The starting design is an antibody Fv modelled against a DUF3870 domain-containing protein.

Target: MGVTKTVFIAGYARLPQGMAAKHMFESMTITAEIEPKYGVILAADCTLITELGKNFIRQLLRGYSLNDGIEGLIDAVHQSYKGKATSALIAALRDLDHQYHSMHKG

Starting design: VH: QVQLVQSGAEVKKPGASVKVSCKASGYTFTGLLIHWVRQAPGQGLEWMGYILMGFGVTKYNEKFKGKATMTSDTSASTAYMELSSLRSDDTAVYYCARLSGYTRAFLYWGQGTTVTVSS VL: DIVMTQSPSTLSASVGDRVTITCKASQSVSIYFAWYQQKPGKAPKLLISDASSLQSGVPSRFSGSGSGTEFTLTISSLQPDDFATYFCQQSLGGRYTFGQGTKLEIK

Predicted starting complex, target first:
Amino acid sequence: MGVTKTVFIAGYARLPQGMAAKHMFESMTITAEIEPKYGVILAADCTLITELGKNFIRQLLRGYSLNDGIEGLIDAVHQSYKGKATSALIAALRDLDHQYHSMHKG
Amino acid sequence: QVQLVQSGAEVKKPGASVKVSCKASGYTFTGLLIHWVRQAPGQGLEWMGYILMGFGVTKYNEKFKGKATMTSDTSASTAYMELSSLRSDDTAVYYCARLSGYTRAFLYWGQGTTVTVSS
Amino acid sequence: DIVMTQSPSTLSASVGDRVTITCKASQSVSIYFAWYQQKPGKAPKLLISDASSLQSGVPSRFSGSGSGTEFTLTISSLQPDDFATYFCQQSLGGRYTFGQGTKLEIK
Repeated sequence: MGVTKTVFIAGYARLPQGMAAKHMFESMTITAEIEPKYGVILAADCTLITELGKNFIRQLLRGYSLNDGIEGLIDAVHQSYKGKATSALIAALRDLDHQYHSMHKG
Repeated sequence: QVQLVQSGAEVKKPGASVKVSCKASGYTFTGLLIHWVRQAPGQGLEWMGYILMGFGVTKYNEKFKGKATMTSDTSASTAYMELSSLRSDDTAVYYCARLSGYTRAFLYWGQGTTVTVSS
Repeated sequence: DIVMTQSPSTLSASVGDRVTITCKASQSVSIYFAWYQQKPGKAPKLLISDASSLQSGVPSRFSGSGSGTEFTLTISSLQPDDFATYFCQQSLGGRYTFGQGTKLEIK
């Protein structure tokens, strides 16, 4: 097949949820398959519990170019996702962006 | 290849409004993030904000909140910026632009739209 | 907002000269920093991204350096095509500010 090889990257966040002594954490993984020439997300998924929540992330990320930076996706989550996982989603998106940058630097 | 083609020059009177368009072409993905940048005559460049086409999510430079309204028509791959209550100091060239991804620098620019506000 | 201050405002030089333009940020922007060239009536053209990475198709006589708060664009041997206005730009946090520009005039 004459298409460009894709790369899988993942963003991960682990945020404390309760009192420090209990060490309860909210974690989030966002996985994306990237076409690396244009930075386009071909497919994405995440560890939200409900299929509806997962589908929100899939639809938001699919077709987005990481070459446009991550703030557009973060703003979309801020504006469109109201729930306890919002902070974890945003932190995972920032980590995803970091992984993407690291892939190109080095 | 992304190409950004903007609407033509506009001459307006103070108090009017103007809507500038920016059509993206040459690439087949969705979710385009289109930035707007202005340049007043003889001045530097000012970032105005962006719109994420498809979702309509916007971010504005605080200076332009209430002055600029960014919208899009995803089926036409076109972003719009409307300027309201025009004043003479809104006279400028308005560019749409897109980042060079991982470098966070503006690689792709429209040709610019000159908006002239005079009485 | 992060203020970007360029110096000098105008620079006169001869073909073959080495020229340097400086840009200072009001707070650290790390390497989230770019240089542009703009000729009259044209959109800006990206020269350098990430403070020092030369954009494809840009002549090797252009170079960038710096990090944090102070950045420099250098043209090692000025050519007639380099007559233009140059802008710096920071991109930290998905917000963008530009310097006021440096007009490079050929003597």

Numbering runs sequentially along each chain. VH carries the interface. Its L33 and L99 pack against target D68, which forms a salt bridge with VH R98. CDR-H1 also covers target Y38 and V40, CDR-H2 lies across target L60, Y64 and D75, and CDR-H3 reaches the helix bearing target D97 and H101. All structures and effects on binding are computed rather than measured, reflecting how a structure prediction model judges the interface.

## VH L99I

Problem: VH L99 rests against target D68. What does L99I do?

Solution: The predicted effect is neutral, so the starting design stays. Isoleucine keeps the contact, suggesting that either branching pattern fits.

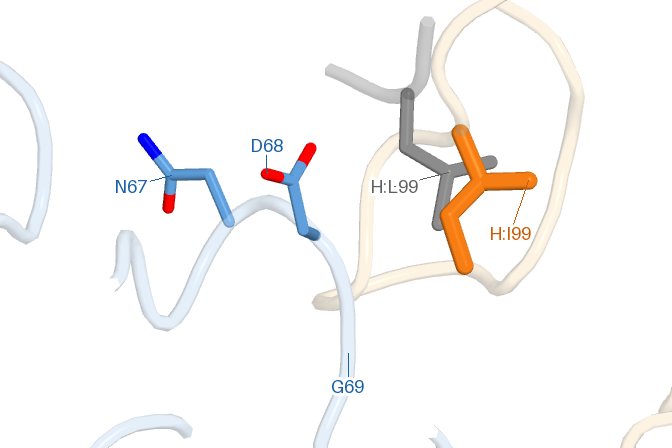
VH L99I near target N67, D68 and G69, with the old side chain gray, the new one orange and target residues blue. Here and below, any dashes link polar atoms that lie close in one sampled model; the text follows the consensus of the predictions, so the two can differ.

## VH Y27K

Problem: VH Y27 lies against target Y38 and V40. What if Y27K swaps its ring for a flexible, charged chain?

Solution: Predicted binding hardly changes, and tyrosine stays. Lysine makes no lasting contact, while VH L33 gains one with target Y64. The ring seems dispensable.

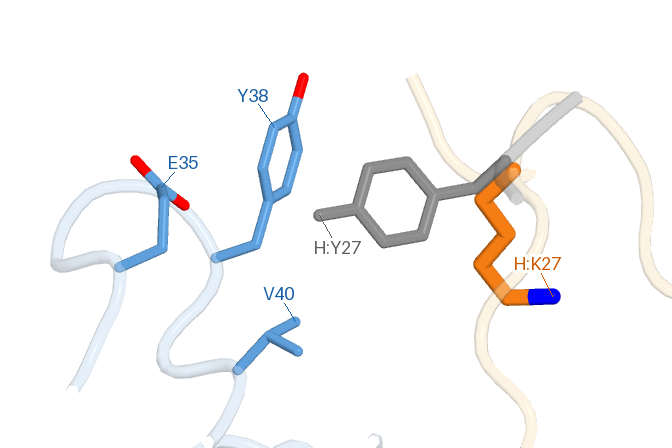
VH Y27K near target E35, Y38 and V40.

## VH T58H

Problem: The backbone of VH T58 hydrogen-bonds to target Q79. How does T58H fare?

Solution: The mutation is predicted to be neutral and is not kept. The bond survives, probably because it needs no particular side chain, though VH F55 loses contact with target Q59.

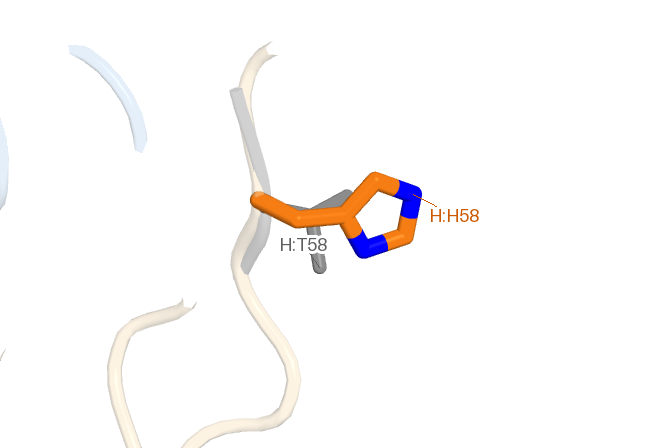
VH T58H, with no target residue close enough to draw.

## VL G93K

Problem: VL G93 grazes target E71. What happens when G93K places a positive charge there?

Solution: The predicted effect is negligible, and glycine stays. Lysine also only brushes target E71, so opposite charges nearby do not guarantee a salt bridge.

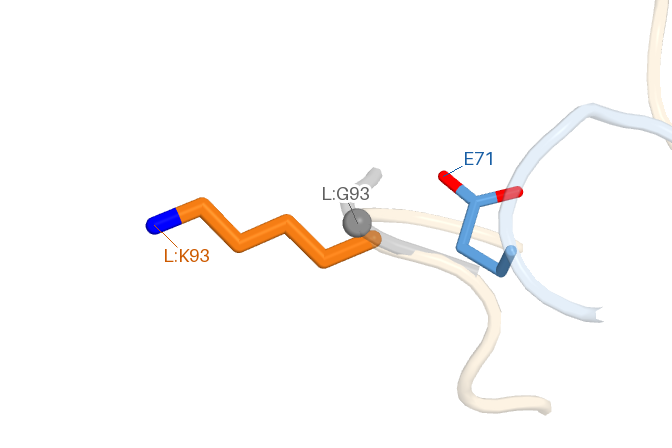
VL G93K near target E71.

## VH L52T

Problem: VH L52 sits against Y64 in a target loop. What does the smaller, polar side chain of L52T do?

Solution: Its predicted effect is negative, so leucine stays. The variant cannot be placed reliably on the target. Threonine may offer too little nonpolar surface to cover the tyrosine ring.

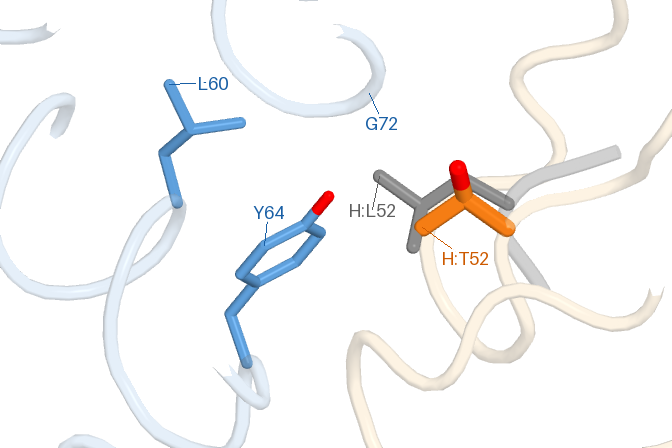
VH L52T near target L60, Y64 and G72.

## VH T58N

Problem: VH T58 meets target Q79 through its backbone. What about T58N?

Solution: The prediction is neutral, and threonine remains. Asparagine preserves the hydrogen bond as histidine does, which again points to the backbone as the working part.

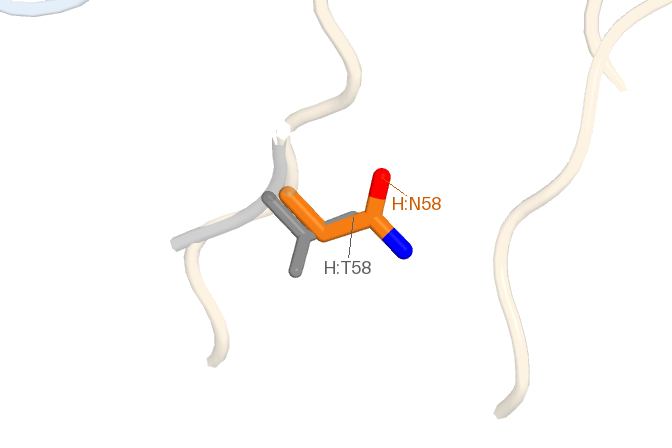
VH T58N, with no target residue in drawing range.

## VH L33V+Y50Q+R104G

Problem: VH L33 contacts target D68, and VH R104 pairs with target D97. VH Y50 lies on target G72 and hydrogen-bonds to target D75 and the E71 backbone. What comes of L33V+Y50Q+R104G?

Solution: The predicted effect is strongly negative, and the set is dropped. No dependable binding pose emerges. Shrinking all three side chains probably costs packing and polar bonds, but their shares cannot be separated.

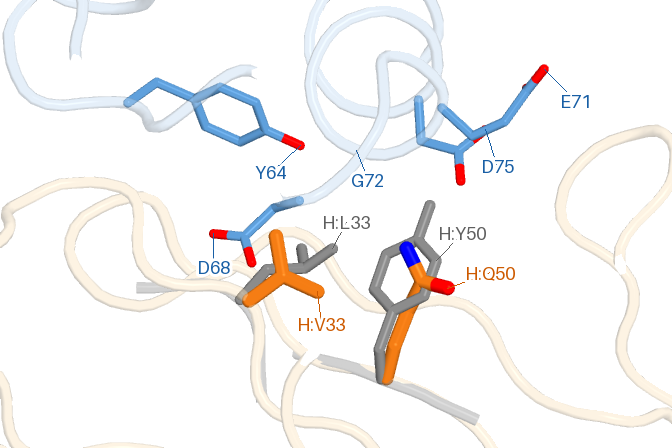
VH Y50Q+L33V overlaid on the earlier pose, near target Y64, D68, E71, G72 and D75.

## VH Y102H

Problem: VH Y102 packs against target Y100, H101 and H104, and its backbone bonds to that H101. How does Y102H compare?

Solution: It is neutral in the prediction and is not adopted. The smaller ring packs only against target H101, so the full set of contacts appears unnecessary.

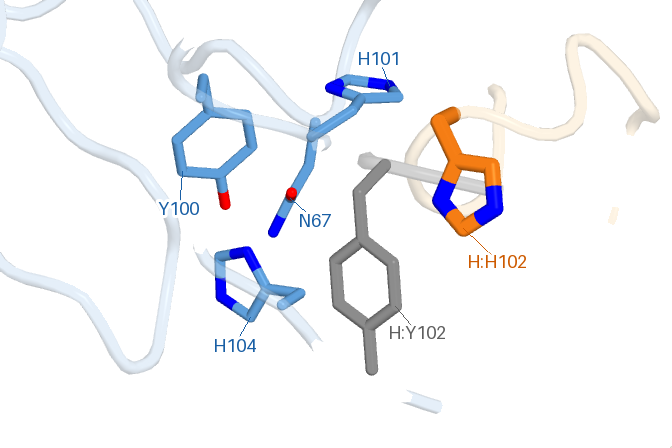
VH Y102H near target N67, Y100, H101 and H104.

## VH G101D

Problem: VH G101 lightly touches target L66 and N67. What does G101D bring?

Solution: A large negative effect is predicted, so glycine stays. The variant's placement is uncertain. Aspartate may crowd the site, be repelled by target D68, or prevent a backbone shape that glycine allows.

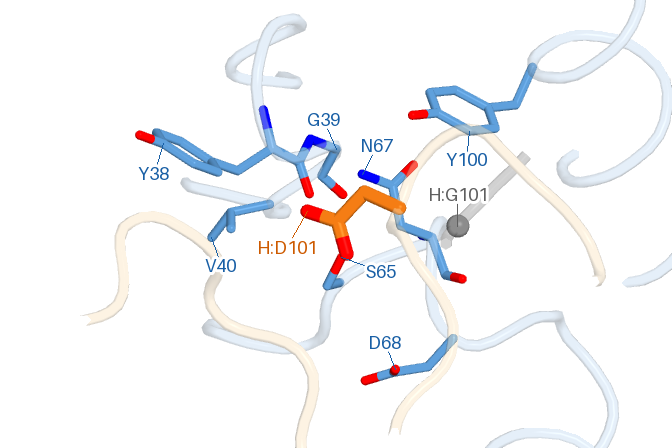
VH G101D overlaid on the earlier pose, near target residues including S65, N67 and D68.

## VH T30A+R98H+R104Y

Problem: VH T30 skims target R62 and G63, while VH R98 and R104 form salt bridges with target D68 and D97, respectively. What follows from T30A+R98H+R104Y?

Solution: The predicted effect is sharply negative, and none is kept. The model finds no convincing pose. Losing both salt bridges is a plausible cause, since tyrosine and histidine are largely uncharged, but no mutation is tested alone.

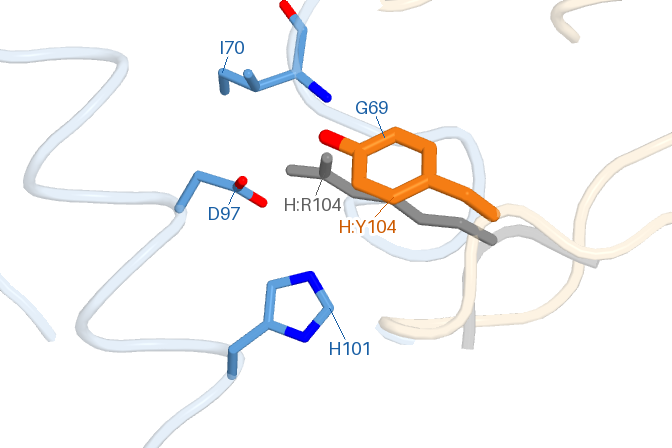
VH R104Y overlaid on the earlier pose, near target G69, I70, D97 and H101.

## VH L33K+Y102R + VL G93A

Problem: VH L33 meets target D68, VH Y102 meets target Y100, H101 and H104, and VL G93 grazes target E71. How does VH L33K+Y102R + VL G93A fare?

Solution: Its predicted effect is negative, leaving the starting design in place. With no trustworthy pose, contacts cannot explain the result. Partly burying two new charges might be costly.

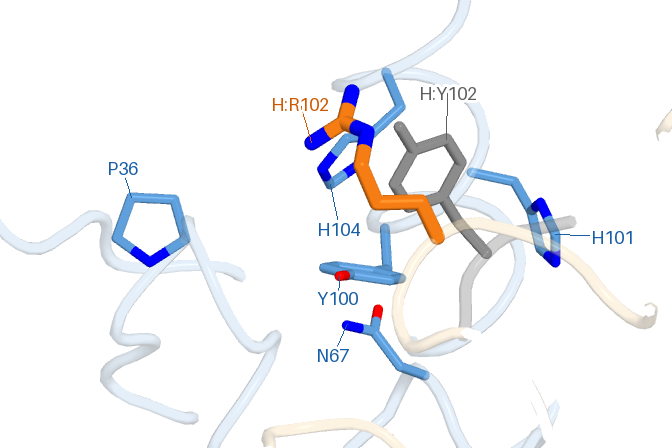
VH Y102R overlaid on the earlier pose, near target residues including Y100, H101 and H104.

## VH Y27R

Problem: VH Y27 touches target Y38 and V40. What does Y27R change?

Solution: The predicted effect is neutral, and tyrosine stays. Arginine retains only the contact with target Y38. Together with the lysine variant, this suggests a tolerant position.

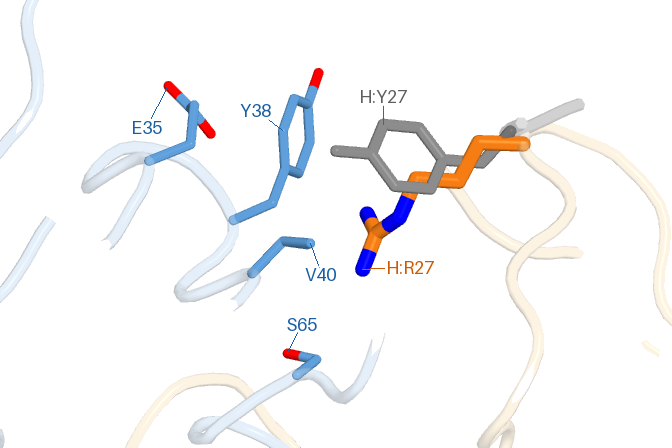
VH Y27R near target E35, Y38, V40 and S65.

## VH T103G

Problem: VH T103, in CDR-H3, has no consistent target contact. What happens when T103G removes its side chain?

Solution: The predicted effect is strongly positive, making this the best design so far. Glycine has no steady contact either, but VH G31 gains a backbone-to-backbone hydrogen bond with target G63. That bond also appears with the neutral VH L99I, so it hardly explains the gain. Glycine may let CDR-H3 adopt a less strained shape.

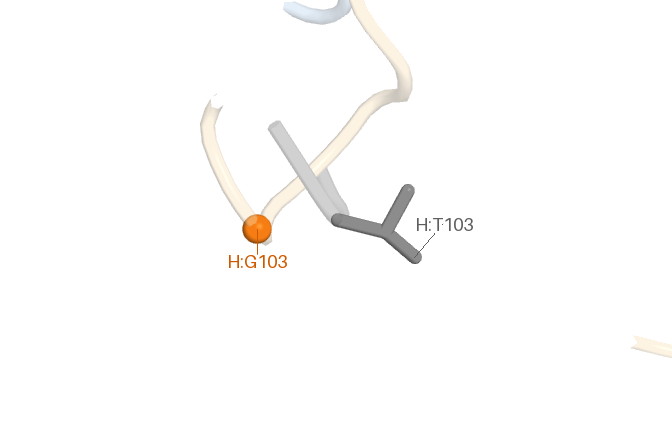
VH T103G, with no target residue near enough to show.

## VH G31L+L33S+R104K

Problem: VH G31 now bonds to target G63, VH L33 packs and makes a backbone bond with target D68, and VH R104 lacks a steady partner. What does G31L+L33S+R104K do?

Solution: The set has a large negative predicted effect and is discarded. No reliable pose is found. Serine may strip packing from target D68, though either other mutation could contribute.

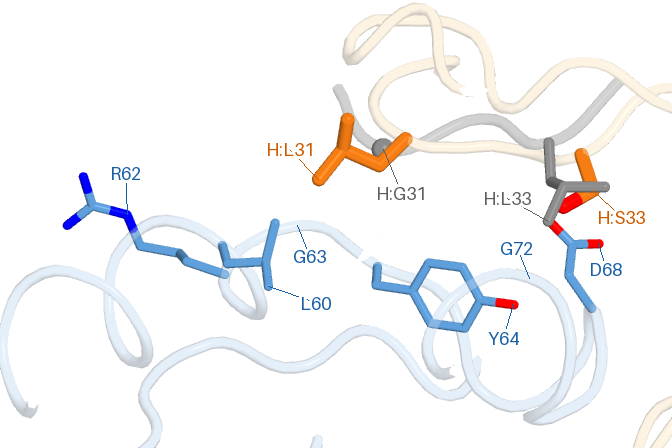
VH G31L+L33S near target residues including G63, Y64, D68 and G72.

## VH T30I+S100L+Y102A

Problem: VH T30 brushes target R62 and G63, VH S100 brushes target N67, and VH Y102 rests on target Y100, H101 and H104. How does T30I+S100L+Y102A compare?

Solution: The predicted effect is negative, so none carries forward. Isoleucine and leucine still make only glancing contacts, alanine just skims target G69, D97 and H101, and VH G31 loses its bond to target G63. Lost ring packing is one possible cause, and added bulk is another.

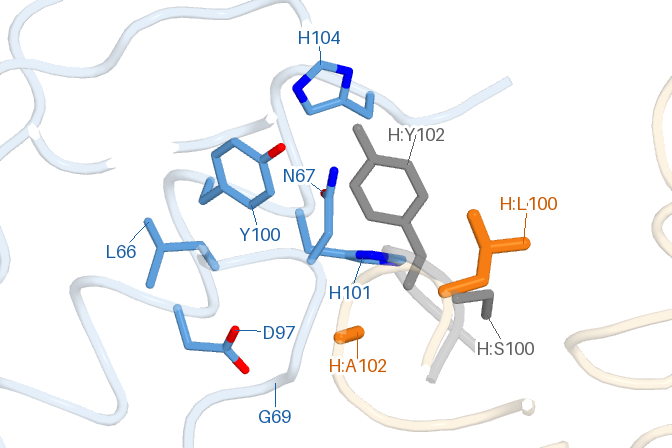
VH Y102A+S100L near target residues including N67, Y100, H101 and H104.

## VH G31N+S100G + VL I31T

Problem: VH G31 bonds to the backbone of target G63, VH S100 grazes target N67, and VL I31 has no stable contact. What comes of VH G31N+S100G + VL I31T?

Solution: A positive effect is predicted, and this becomes the best design so far. VH N31 hydrogen-bonds to the backbones of target L60 and R62 and packs against target Y64. The other two positions gain no contacts. Asparagine's reach may help, but the credit belongs to the set.

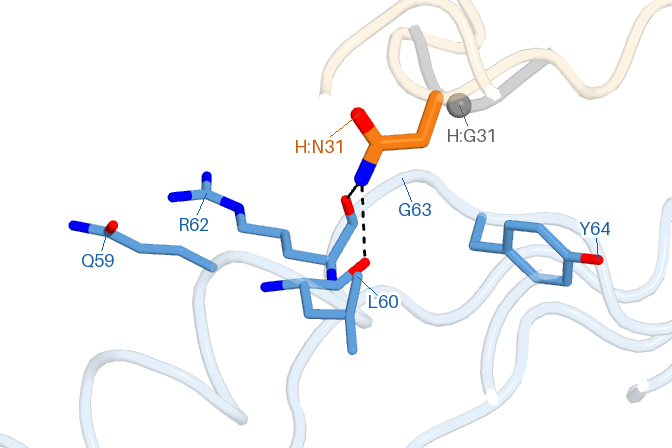
VH G31N near target Q59, L60, R62, G63 and Y64.

## VH N31Y

Problem: VH N31 bonds to the target backbone at L60 and R62 and touches target Y64. What does N31Y do?

Solution: The predicted effect is positive, and tyrosine is kept. It gives up those bonds and lies against target G63 and Y64. VH Q1, T30 and F55 gain packing with target Y38, G63 and A76, respectively, while VH T58 loses its bond to target Q79. A broad ring probably suits the open surface beside the target's glycine.

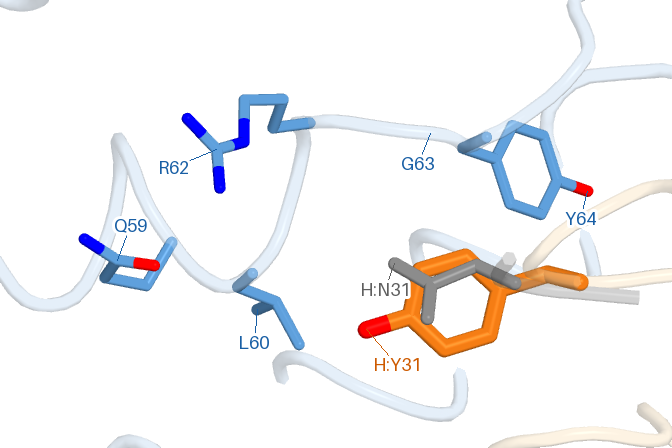
VH N31Y near target Q59, L60, R62, G63 and Y64.

## What the predictions favor

The best design overall carries VH G31Y+S100G+T103G + VL I31T. Their combined predicted effect is strongly positive, and the interface is modelled with confidence.

Final design: VH: QVQLVQSGAEVKKPGASVKVSCKASGYTFTYLLIHWVRQAPGQGLEWMGYILMGFGVTKYNEKFKGKATMTSDTSASTAYMELSSLRSDDTAVYYCARLGGYGRAFLYWGQGTTVTVSS VL: DIVMTQSPSTLSASVGDRVTITCKASQSVSTYFAWYQQKPGKAPKLLISDASSLQSGVPSRFSGSGSGTEFTLTISSLQPDDFATYFCQQSLGGRYTFGQGTKLEIK

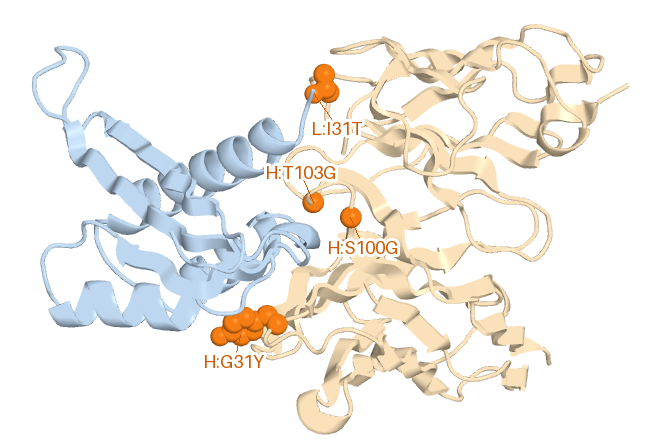
The final complex, with the target pale blue, the binder pale orange and side chains that differ from the start as orange spheres.

The predictions favor covering the target's G63 and Y64 loop with tyrosine at VH 31 and nonpolar leucine at VH 52. Target D68 is held by VH L33 and L99 and the positive charge of VH R98, while VH Y50 bonds to target E71 and D75. VH Y102 and R104 meet the helix bearing target Y100, H101 and H104. Support for VH L33, Y50, R98 and R104 comes only from contacts and combined mutations.

In CDR-H3, glycine is favored at VH 101 and 103, and the latter ends up bonded to the backbone of target N67. VH 27, VH 58 and VL 93 tolerate the single mutations tried, VH 99 accepts isoleucine, and VH 102 accepts a smaller ring. The predictions argue against aspartate at VH 101, threonine at VH 52, and combinations that remove the leucine packing or arginine charge around target D68.